The target was a J domain-containing protein from a Gammaproteobacteria bacterium: MMNLTQCYKILDIKGNEDLSKIKRAFIKVALKHHPDKTSNDLDSNQRFIEAREAYDNIMKFKKLTG

The starting binder was an antibody Fv: VH: QVQLVQSGAEVKKPGASVKVSCKASGYTFTDAYIHWVRQAPGQGLEWMGWIDAKSGNTNYAQKFQGRVTMTRDTSISTAYMELSRLRSDDTAVYYCARGLGKEVEFLEMILIYWGQGTLVTVSS VL: DIQMTQSPSSLSASVGDRVTITCRASQSIDSDLNWYQQKPGKAPKLLIYAADDLESGVPSRFSGSGSGTDFTLTISSLQPEDFATYYCQQFYSSPLTFGQGTKVEIK

Here is the predicted structure of the unmutated complex.
């Protein structure tokens, strides 16, 4: 399980952004590494999985501390 | 290479139904939603609804509720939109479009790939 | 339903001009807005997603900005292939809604 600092780094955010900016950061990474655009490249697939996990972990944290 | 290829143009009389097909290729058909969007001549784009190709679940714009049915056949990677009780103001080009996919619903609402469109003309 | 209002409905411009199109939402949609380009007889093409991110292969002369209710699409130096109709679309909530379109014509 990634810690929050790793999650923020994966999404290229500081961690103090509002929820909409975090969502936008995830959309950007997801589109950059989407399998349709990368011919299902293994590195890009891993980046997409990491970005989704990072987003999910940040959203869990924000809900618990909100 | 993602492609959405739609069935050919149709001419219908008021009161009839039309069923437009959208055959998908270049990706796993069940990984993304298919949306239907129409455009009347000289007018803007109007969202009609989506179908989740995996589950078959649908979400229709209220304007079309009761007249539209969206289905799919996963064995041939094809989505369908049927519009009943046609009126002259249903004359439009009907597009299918694919969401971004990957089991994230808000990504599904970004319409990244579009079919070529199907003209449906409703006239007396 | 969230209404999307584009301004202007049409405009005439010359090659090389800076073009600005606005899109206003009837309520806050955060940054959940896409821009599409449509040429006559063709399907719409995604240009910009999430207000300001360019889709792959879209020239850098296109840019988007805004959040909340007010959004802008800018073409910094209009090219012959940019004469088209442009649509904004919100994806904040169902039903998805589009602006009425902005037709960019040759002056």
């Amino acid at each position: 399980m990634m810690n929050l600092t790793q999650c923020y780094k994966i999404l290229d955010i500081k961690g103090n952004e509002d929820l909409s900016k975090i969502k936008r950061a995830f959309i950007k990474v997801a589109l950059k590494h989407h399998p349709d655009k990368t011919s299902n490249d293994l590195d890009s697939n891993q980046r997409f999985i990491e970005a989704r996990e990072a987003y999910d972990n940040i959203m869990k944290f924000k809900k618990l501390t909100g | 290479q993602v492609q959405l290829v739609q069935s050919g143009a149709e001419v219908k009389k008021p009161g009839a139904s039309v069923k437009v097909s959208c055959k998908a290729s270049g990706y796993t058909f069940t990984d993304a939603y298919i949306h239907w969007v129409r455009q009347a001549p000289g007018q803007g784009l109007e969202w009609m609804g989506w179908i989740d190709a995996k589950s078959g679940n649908t979400n229709y714009a209220q304007k079309f509720q009761g007249r539209v049915t969206m289905t799919r056949d996963t064995s041939i990677s094809t989505a369908y939109m049927e519009l009943s009780r046609l009126r002259s103001d249903d004359t439009a080009v009907y597009y299918c479009a694919r969401g971004l996919g990957k089991e994230v619903e808000f990504l599904e609402m970004i319409l990244i790939y579009w079919g070529q469109g199907t003209l449906v003309t409703v006239s007396s | 339903d969230i209404q999307m209002t584009q301004s202007p409905s049409s405009l005439s411009a010359s090659v090389g001009d800076r073009v600005t199109i606005t899109c206003r939402a009837s309520q806050s949609i955060d940054s959940d807005l896409n821009w599409y380009q449509q040429k006559p007889g063709k399907a719409p093409k995604l240009l910009i997603y999430a207000a300001d991110d360019l889709e792959s292969g879209v020239p850098s002369r296109f840019s988007g900005s805004g959040s909340g209710t007010d959004f802008t699409l800018t073409i910094s130096s209009l090219q012959p292939e940019d004469f088209a109709t442009y649509y904004c679309q919100q994806f904040y909530s169902s039903p998805l809604t589009f602006g009425q379109g902005t037709k960019v014509e040759i002056k």

The site lay along the target's helices, where a hydrophobic patch of Phe26, Ile27 and Leu31 was bordered by Lys23, Arg24, Lys28, Asp36, Lys37 and Arg52. Heavy-chain CDR-H3 covered much of the patch, while acidic light-chain residues paired with several of the basic side chains. Numbering is sequential along each chain and follows no antibody scheme. All structures were computed, so every effect on binding is a prediction rather than a measurement.

Each mutant was made from and compared with the template, meaning the best design up to that point.

Against the target, the heavy-chain Val104Ala/Tyr113Glu form was predicted to perform worse than the template. The valine had rested against target Arg52 and the tyrosine against target Asp36. The mutant could not be placed reliably, so its contacts were unknown. Alanine offers less surface and glutamate could repel Asp36, but neither explanation was tested separately.

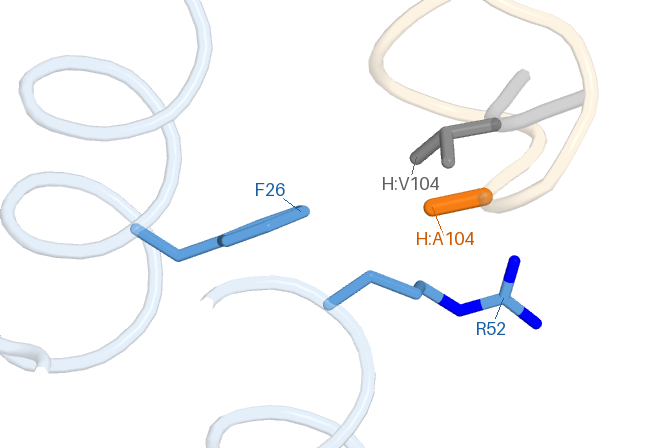
Heavy-chain Val104Ala is shown near target Phe26 and Arg52, with the old side chain gray, the new one orange and target residues blue. Here and below, any dashes link polar atoms that lie close in one sampled model; a bond that most other predictions lack is treated as absent in the text.

In the presence of heavy-chain Leu100Thr/light-chain Asp52Ser, modelled binding appeared enhanced. Threonine kept the leucine's contacts with target Leu31 and His34, including the backbone hydrogen bond to His34. Serine replaced a salt bridge to target Arg24 with a hydrogen bond, and heavy-chain Ile110 came against target Leu31. The gain could not be assigned to either mutation, and both entered the template.

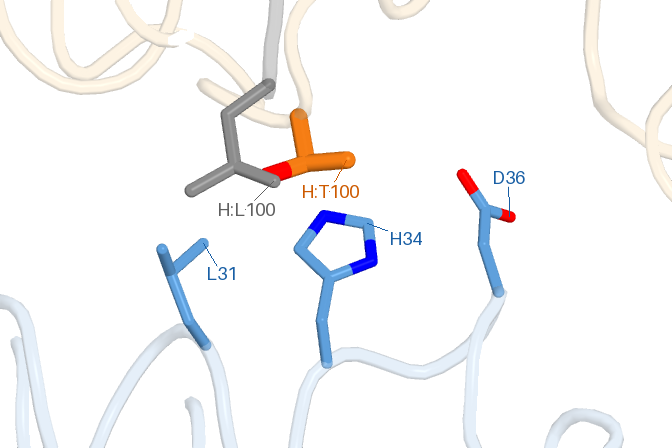
Heavy-chain Leu100Thr is shown with target Leu31, His34 and Asp36.

The binder was changed by heavy-chain Arg98Gly, with no net effect on predicted binding. The arginine's salt bridge to target Asp36 disappeared, and light-chain Ser56 took over from heavy-chain Ile112 in touching target Lys37. The bridge may have been worth little, as is common when charges must shed water to pair. The template kept its arginine.

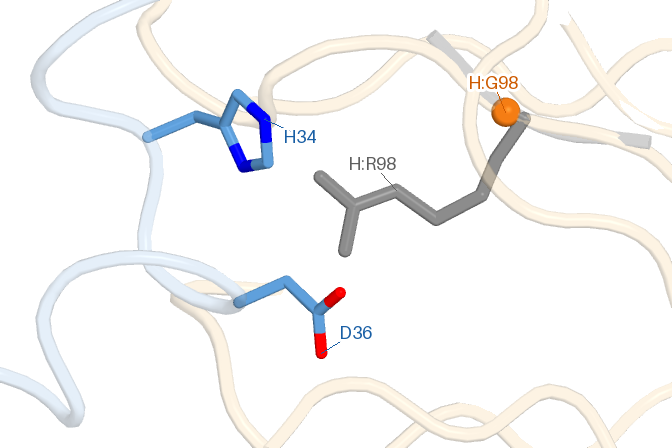
Heavy-chain Arg98Gly is shown with target His34 and Asp36.

The light-chain Ser31Ile form was computed to bind less well than the template. This CDR-L1 serine had only grazed target Arg24, whereas isoleucine lay against it. Light-chain Asp30 switched from packing to hydrogen bonding with target Ser20, and heavy-chain Ile110 and Ile112 lost target Leu31 and Lys37, respectively. Those distant losses may have outweighed the local gain, and the mutation was dropped.

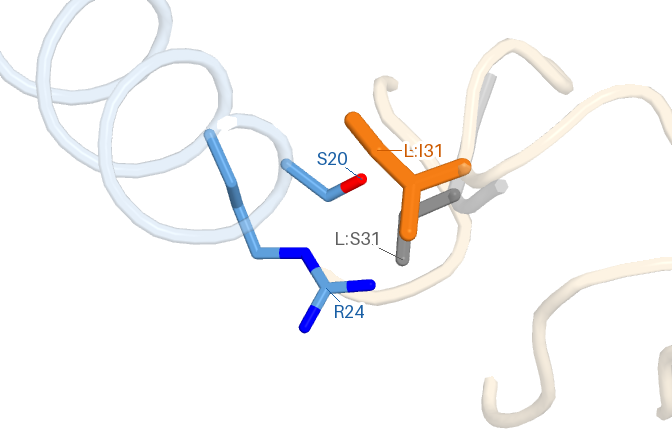
Light-chain Ser31Ile is shown with target Ser20 and Arg24.

With heavy-chain Leu107Gln/Tyr113Ile, predicted binding appeared greatly diminished. The leucine had nestled against target Phe26, Ile27 and Phe48, while the tyrosine only skimmed target Asp36 and Lys37. No dependable arrangement of the mutant complex emerged. A polar amide on the hydrophobic patch was a plausible cause, although the second mutation could have contributed. Neither was kept.

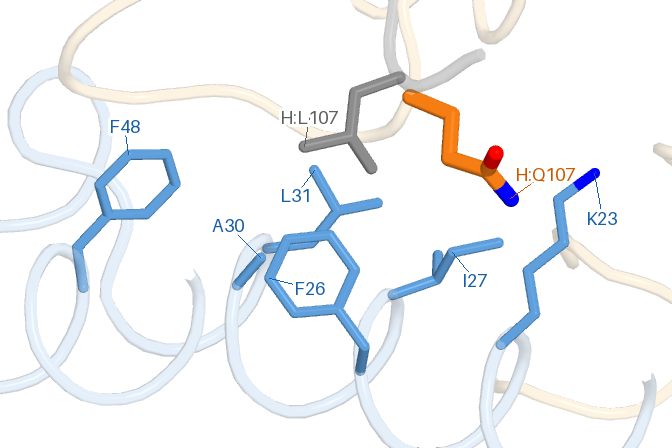
Heavy-chain Leu107Gln is laid onto the template's pose beside target Lys23, Phe26, Ile27, Ala30, Leu31 and Phe48.

The binder was changed by heavy-chain Val104Tyr/light-chain Tyr92Lys, and what followed was enhancement of predicted binding. The valine had contacted target Phe26 and Arg52. The new tyrosine kept both, extended to target Tyr55 and Asp56, and hydrogen bonded to Asp56. Light-chain position 92, in CDR-L3, made no lasting contact before or after. Heavy-chain Ile112 lost target Lys37, and light-chain Ala50 lost target Ile27. A broad ring with a polar tip seemed well suited to this partly aromatic, partly charged surface, though its effect was not isolated. Both mutations entered the template.

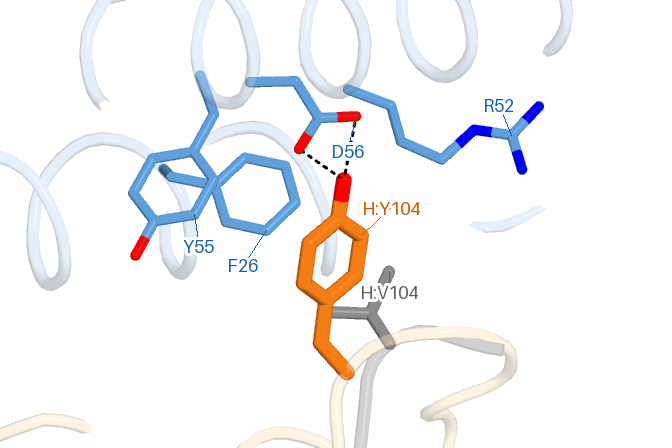
Heavy-chain Val104Tyr is shown with target Phe26, Arg52, Tyr55 and Asp56.

Against the target, the heavy-chain Leu107Thr form was predicted to perform far worse than the template. Leucine had sat against target Phe26 and Ile27, which the shorter, more polar threonine scarcely reached. As a lone mutation, this pointed directly to a need for hydrophobic bulk at this CDR-H3 position, and leucine stayed.

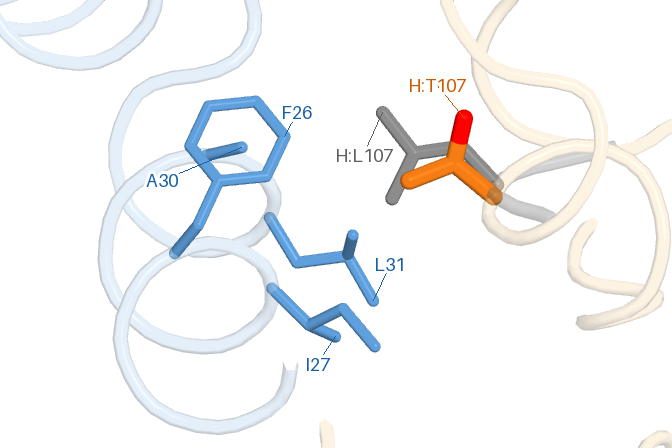
Heavy-chain Leu107Thr is shown with target Phe26, Ile27, Ala30 and Leu31.

In the presence of heavy-chain Tyr113Leu/light-chain Tyr49Phe, computed binding appeared diminished. Leucine gave up the heavy-chain tyrosine's faint contacts with target Asp36 and Lys37. In the light-chain framework, phenylalanine retained target Ile27 and Leu31 and added Lys28. Each mutation removed a hydroxyl, but the contacts did not clearly explain the decline. The template was unchanged.

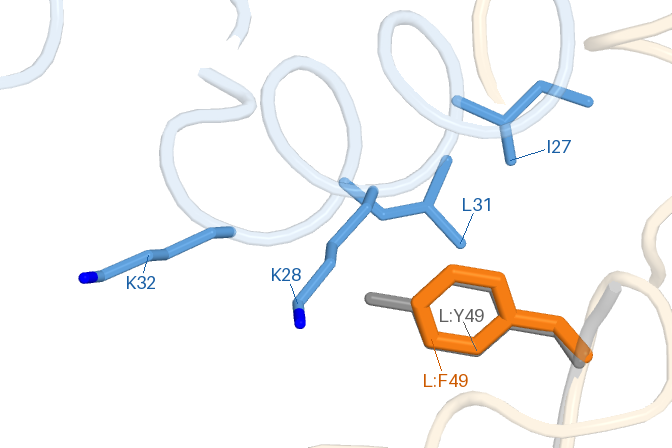
Light-chain Tyr49Phe is shown with target Ile27, Lys28, Leu31 and Lys32.

Heavy-chain Thr100Phe/Glu103Thr was introduced, and the predicted result was impaired binding. Phenylalanine preserved the contacts with target Leu31 and His34 and reached target Lys37, as did heavy-chain Ile112. At heavy-chain position 103, however, a salt bridge to target Arg52 dwindled to a glancing contact. Losing that charge pair, fitting in a rigid ring, or both may have cost more than the added packing returned. The pair was discarded.

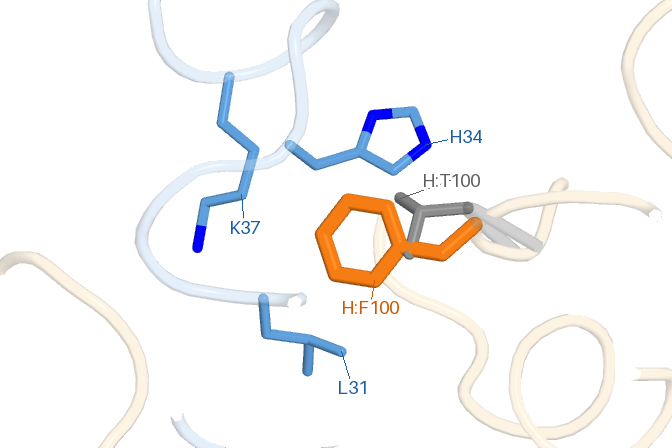
Heavy-chain Thr100Phe is shown with target Leu31, His34 and Lys37.

The light-chain Asp30Arg/Asp53Ser form was expected to bind worse than the template. Light-chain position 30 still touched target Ser20, but serine at 53 lost the salt bridges to target Arg24 and Lys28. New contacts from light-chain Tyr49 to target Lys28 and light-chain Ala50 to target Ile27 did not make up the difference. Both mutations made the binder less negative beside a basic helix, which probably weakened the attraction. Neither was retained.

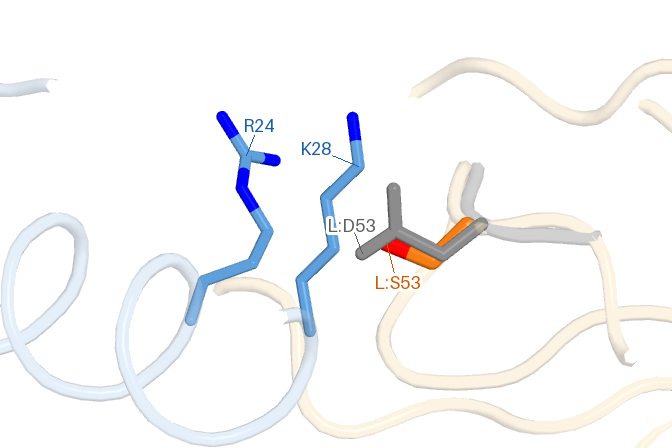
Light-chain Asp53Ser is shown with target Arg24 and Lys28.

With heavy-chain Phe106Tyr/light-chain Asp30Val, modelled binding appeared sharply diminished. The phenylalanine had spanned target Lys23, Phe26, Ile27 and Tyr55, and tyrosine lost both aromatic partners. Valine still met target Ser20. Despite some new packing elsewhere, light-chain Ser52 and Asp53 lost their bonds to target Arg24, heavy-chain Ile110 left target Leu31, and light-chain Lys92 came close to the like charge of target Lys23. The added hydroxyl may have shifted the interface, but its effect could not be separated from the loss of the aspartate. The template stood.

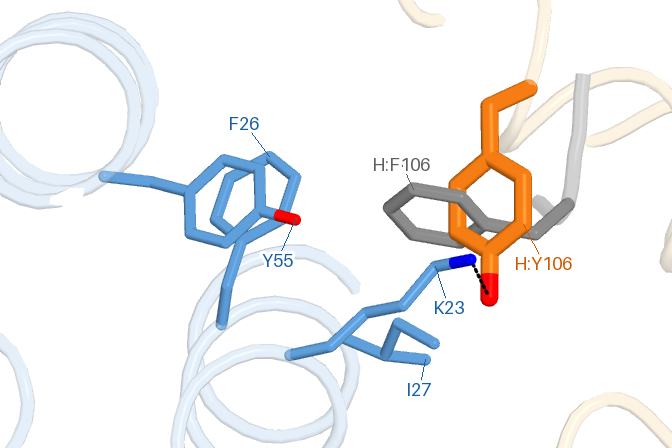
Heavy-chain Phe106Tyr is shown with target Lys23, Phe26, Ile27 and Tyr55.

The binder was changed by heavy-chain Thr100Leu, a return to the starting residue, and predicted binding was enhanced. Leucine kept target Leu31 and His34, along with the backbone hydrogen bond, and added Ala30 and Lys37. Heavy-chain Leu107 also reached target Ala30, heavy-chain Tyr113 hydrogen bonded to the backbone of target Asp36, and light-chain Tyr49 met target Lys28, although heavy-chain Ile110 lost target Leu31. The longer aliphatic side chain seemed to fill this spot better, and it entered the template. This suggested that the earlier paired gain had come from light-chain Asp52Ser, though the surroundings had since changed.

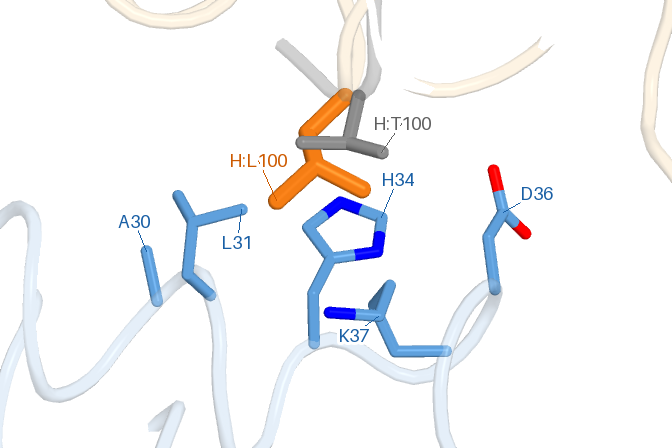
Heavy-chain Thr100Leu is shown with target Ala30, Leu31, His34, Asp36 and Lys37.

Against the target, the heavy-chain Asp31Asn/Ile112Val form was predicted to perform on a par with the template. Heavy-chain position 31, in CDR-H1, had no persistent partner either way. Valine loosened the isoleucine's contact with target Leu31, and heavy-chain Leu100 lost target Ala30. Heavy-chain Ile110 regained target Leu31, perhaps in compensation. The mutations were not carried forward.

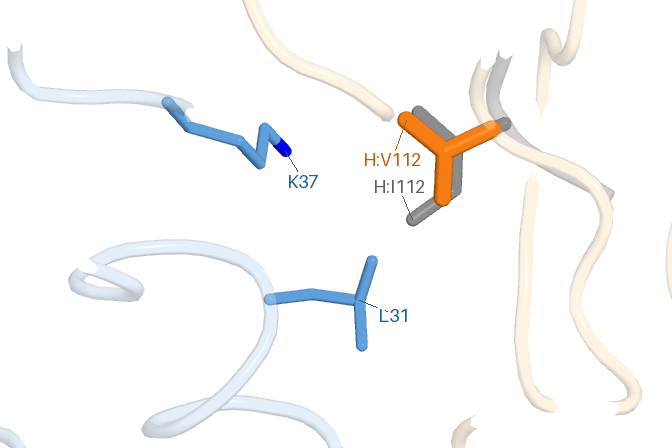
Heavy-chain Ile112Val is shown with target Leu31 and Lys37.

In the presence of light-chain Asp53Ser alone, computed binding appeared greatly diminished. The CDR-L2 aspartate had bridged target Arg24 and Lys28, a helical turn apart, whereas serine merely brushed Lys28. Heavy-chain Tyr113 also lost its hydrogen bond to target Asp36, while heavy-chain Glu103 gained packing against target Arg52. A neutral hydroxyl apparently could not replace a carboxylate shared between positive charges, so the aspartate remained.

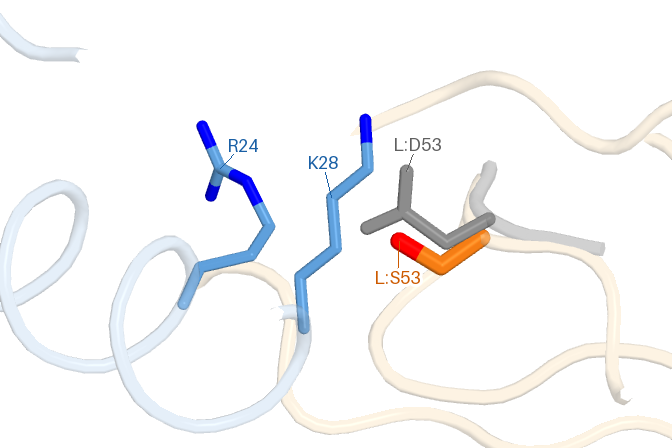
Light-chain Asp53Ser is shown beside target Arg24 and Lys28.

Heavy-chain Leu100Gly/Tyr104Leu was introduced, and a large impairment of predicted binding followed. Glycine kept the backbone hydrogen bond to target His34 but none of the packing from Ala30 to Lys37. Leucine at heavy-chain 104 held target Phe26 and Arg52 but lost Tyr55 and Asp56. Heavy-chain Ile112 and Tyr113 lost their contacts too, while heavy-chain Leu107 and light-chain Ala50 gained some. Stripping surface from both CDR-H3 positions probably explained the drop, and the pair was set aside.

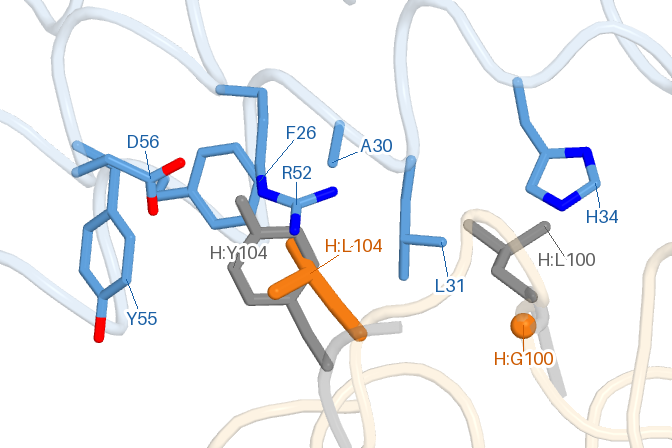
Heavy-chain Leu100Gly/Tyr104Leu is shown with target Phe26, Ala30, Leu31, His34, Arg52, Tyr55 and Asp56.

The heavy-chain Asp31Asn form was modelled to bind about as well as the template. Neither side chain engaged the target consistently, so this CDR-H1 charge seemed to matter little. The template was left as it was.

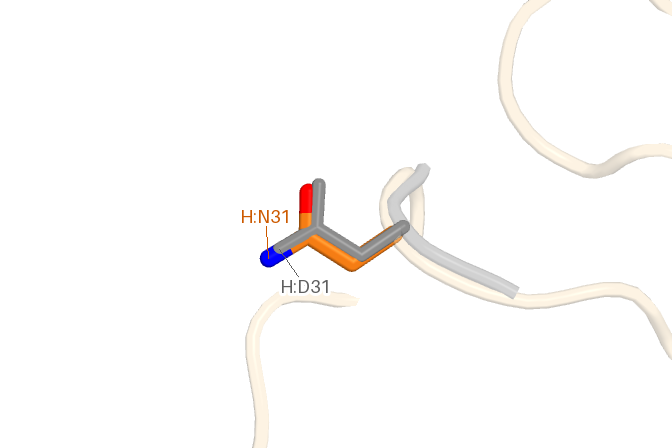
Heavy-chain Asp31Asn is shown with no target residue near enough to draw.

With heavy-chain Leu100Phe/light-chain Tyr49Trp, predicted binding appeared much diminished. Phenylalanine kept target Ala30, Leu31 and His34 but lost Lys37, while tryptophan touched target Ile27, Lys28 and Leu31 as tyrosine had. Heavy-chain Tyr104, Leu107 and Ile112 lost packing against target Asp56, Ala30 and Leu31, respectively. Two larger side chains converging on target Leu31 may have crowded their neighbours away. Neither was adopted.

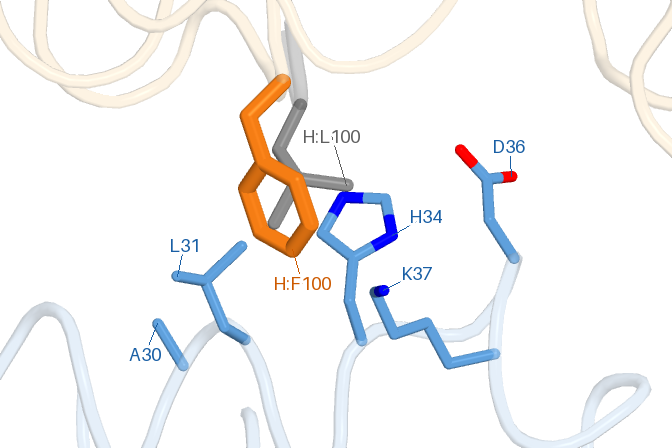
Heavy-chain Leu100Phe is shown with target Ala30, Leu31, His34, Asp36 and Lys37.

The best design carried heavy-chain Val104Tyr and light-chain Asp52Ser/Tyr92Lys, and was predicted to bind far better than the start, with a confidently modelled interface: VH: QVQLVQSGAEVKKPGASVKVSCKASGYTFTDAYIHWVRQAPGQGLEWMGWIDAKSGNTNYAQKFQGRVTMTRDTSISTAYMELSRLRSDDTAVYYCARGLGKEYEFLEMILIYWGQGTLVTVSS VL: DIQMTQSPSSLSASVGDRVTITCRASQSIDSDLNWYQQKPGKAPKLLIYAASDLESGVPSRFSGSGSGTDFTLTISSLQPEDFATYYCQQFKSSPLTFGQGTKVEIK

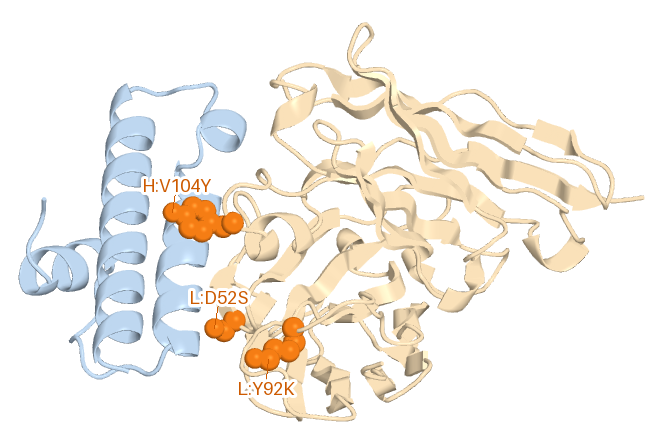
The whole final complex is shown with the target pale blue, the binder pale orange and the side chains that differ from the start as orange spheres.

Overall, the predictions favored a hydrophobic CDR-H3 over the target's nonpolar patch. That meant heavy-chain Leu107 on target Phe26 and Ile27, heavy-chain Leu100 on target Ala30, Leu31 and His34, and, on the evidence of paired mutations, heavy-chain Phe106 and Tyr104 reaching target Tyr55, with the tyrosine also bonding to target Asp56. Around the patch they favored acids facing the target's basic residues, most clearly light-chain Asp53 between target Arg24 and Lys28. Heavy-chain Glu103 and light-chain Asp32 and Glu55 paired with target Arg52, Lys23 and Lys37, while serine sufficed at light-chain 52. The charges at heavy-chain 31 and 98 seemed dispensable.

The predictions argued most directly against a polar residue at heavy-chain 107 and against losing the charge at light-chain 53, and also disfavored isoleucine at light-chain 31. Paired mutants further cautioned against glycine or phenylalanine at heavy-chain 100, and against replacing heavy-chain Tyr113, light-chain Tyr49 or light-chain Asp30.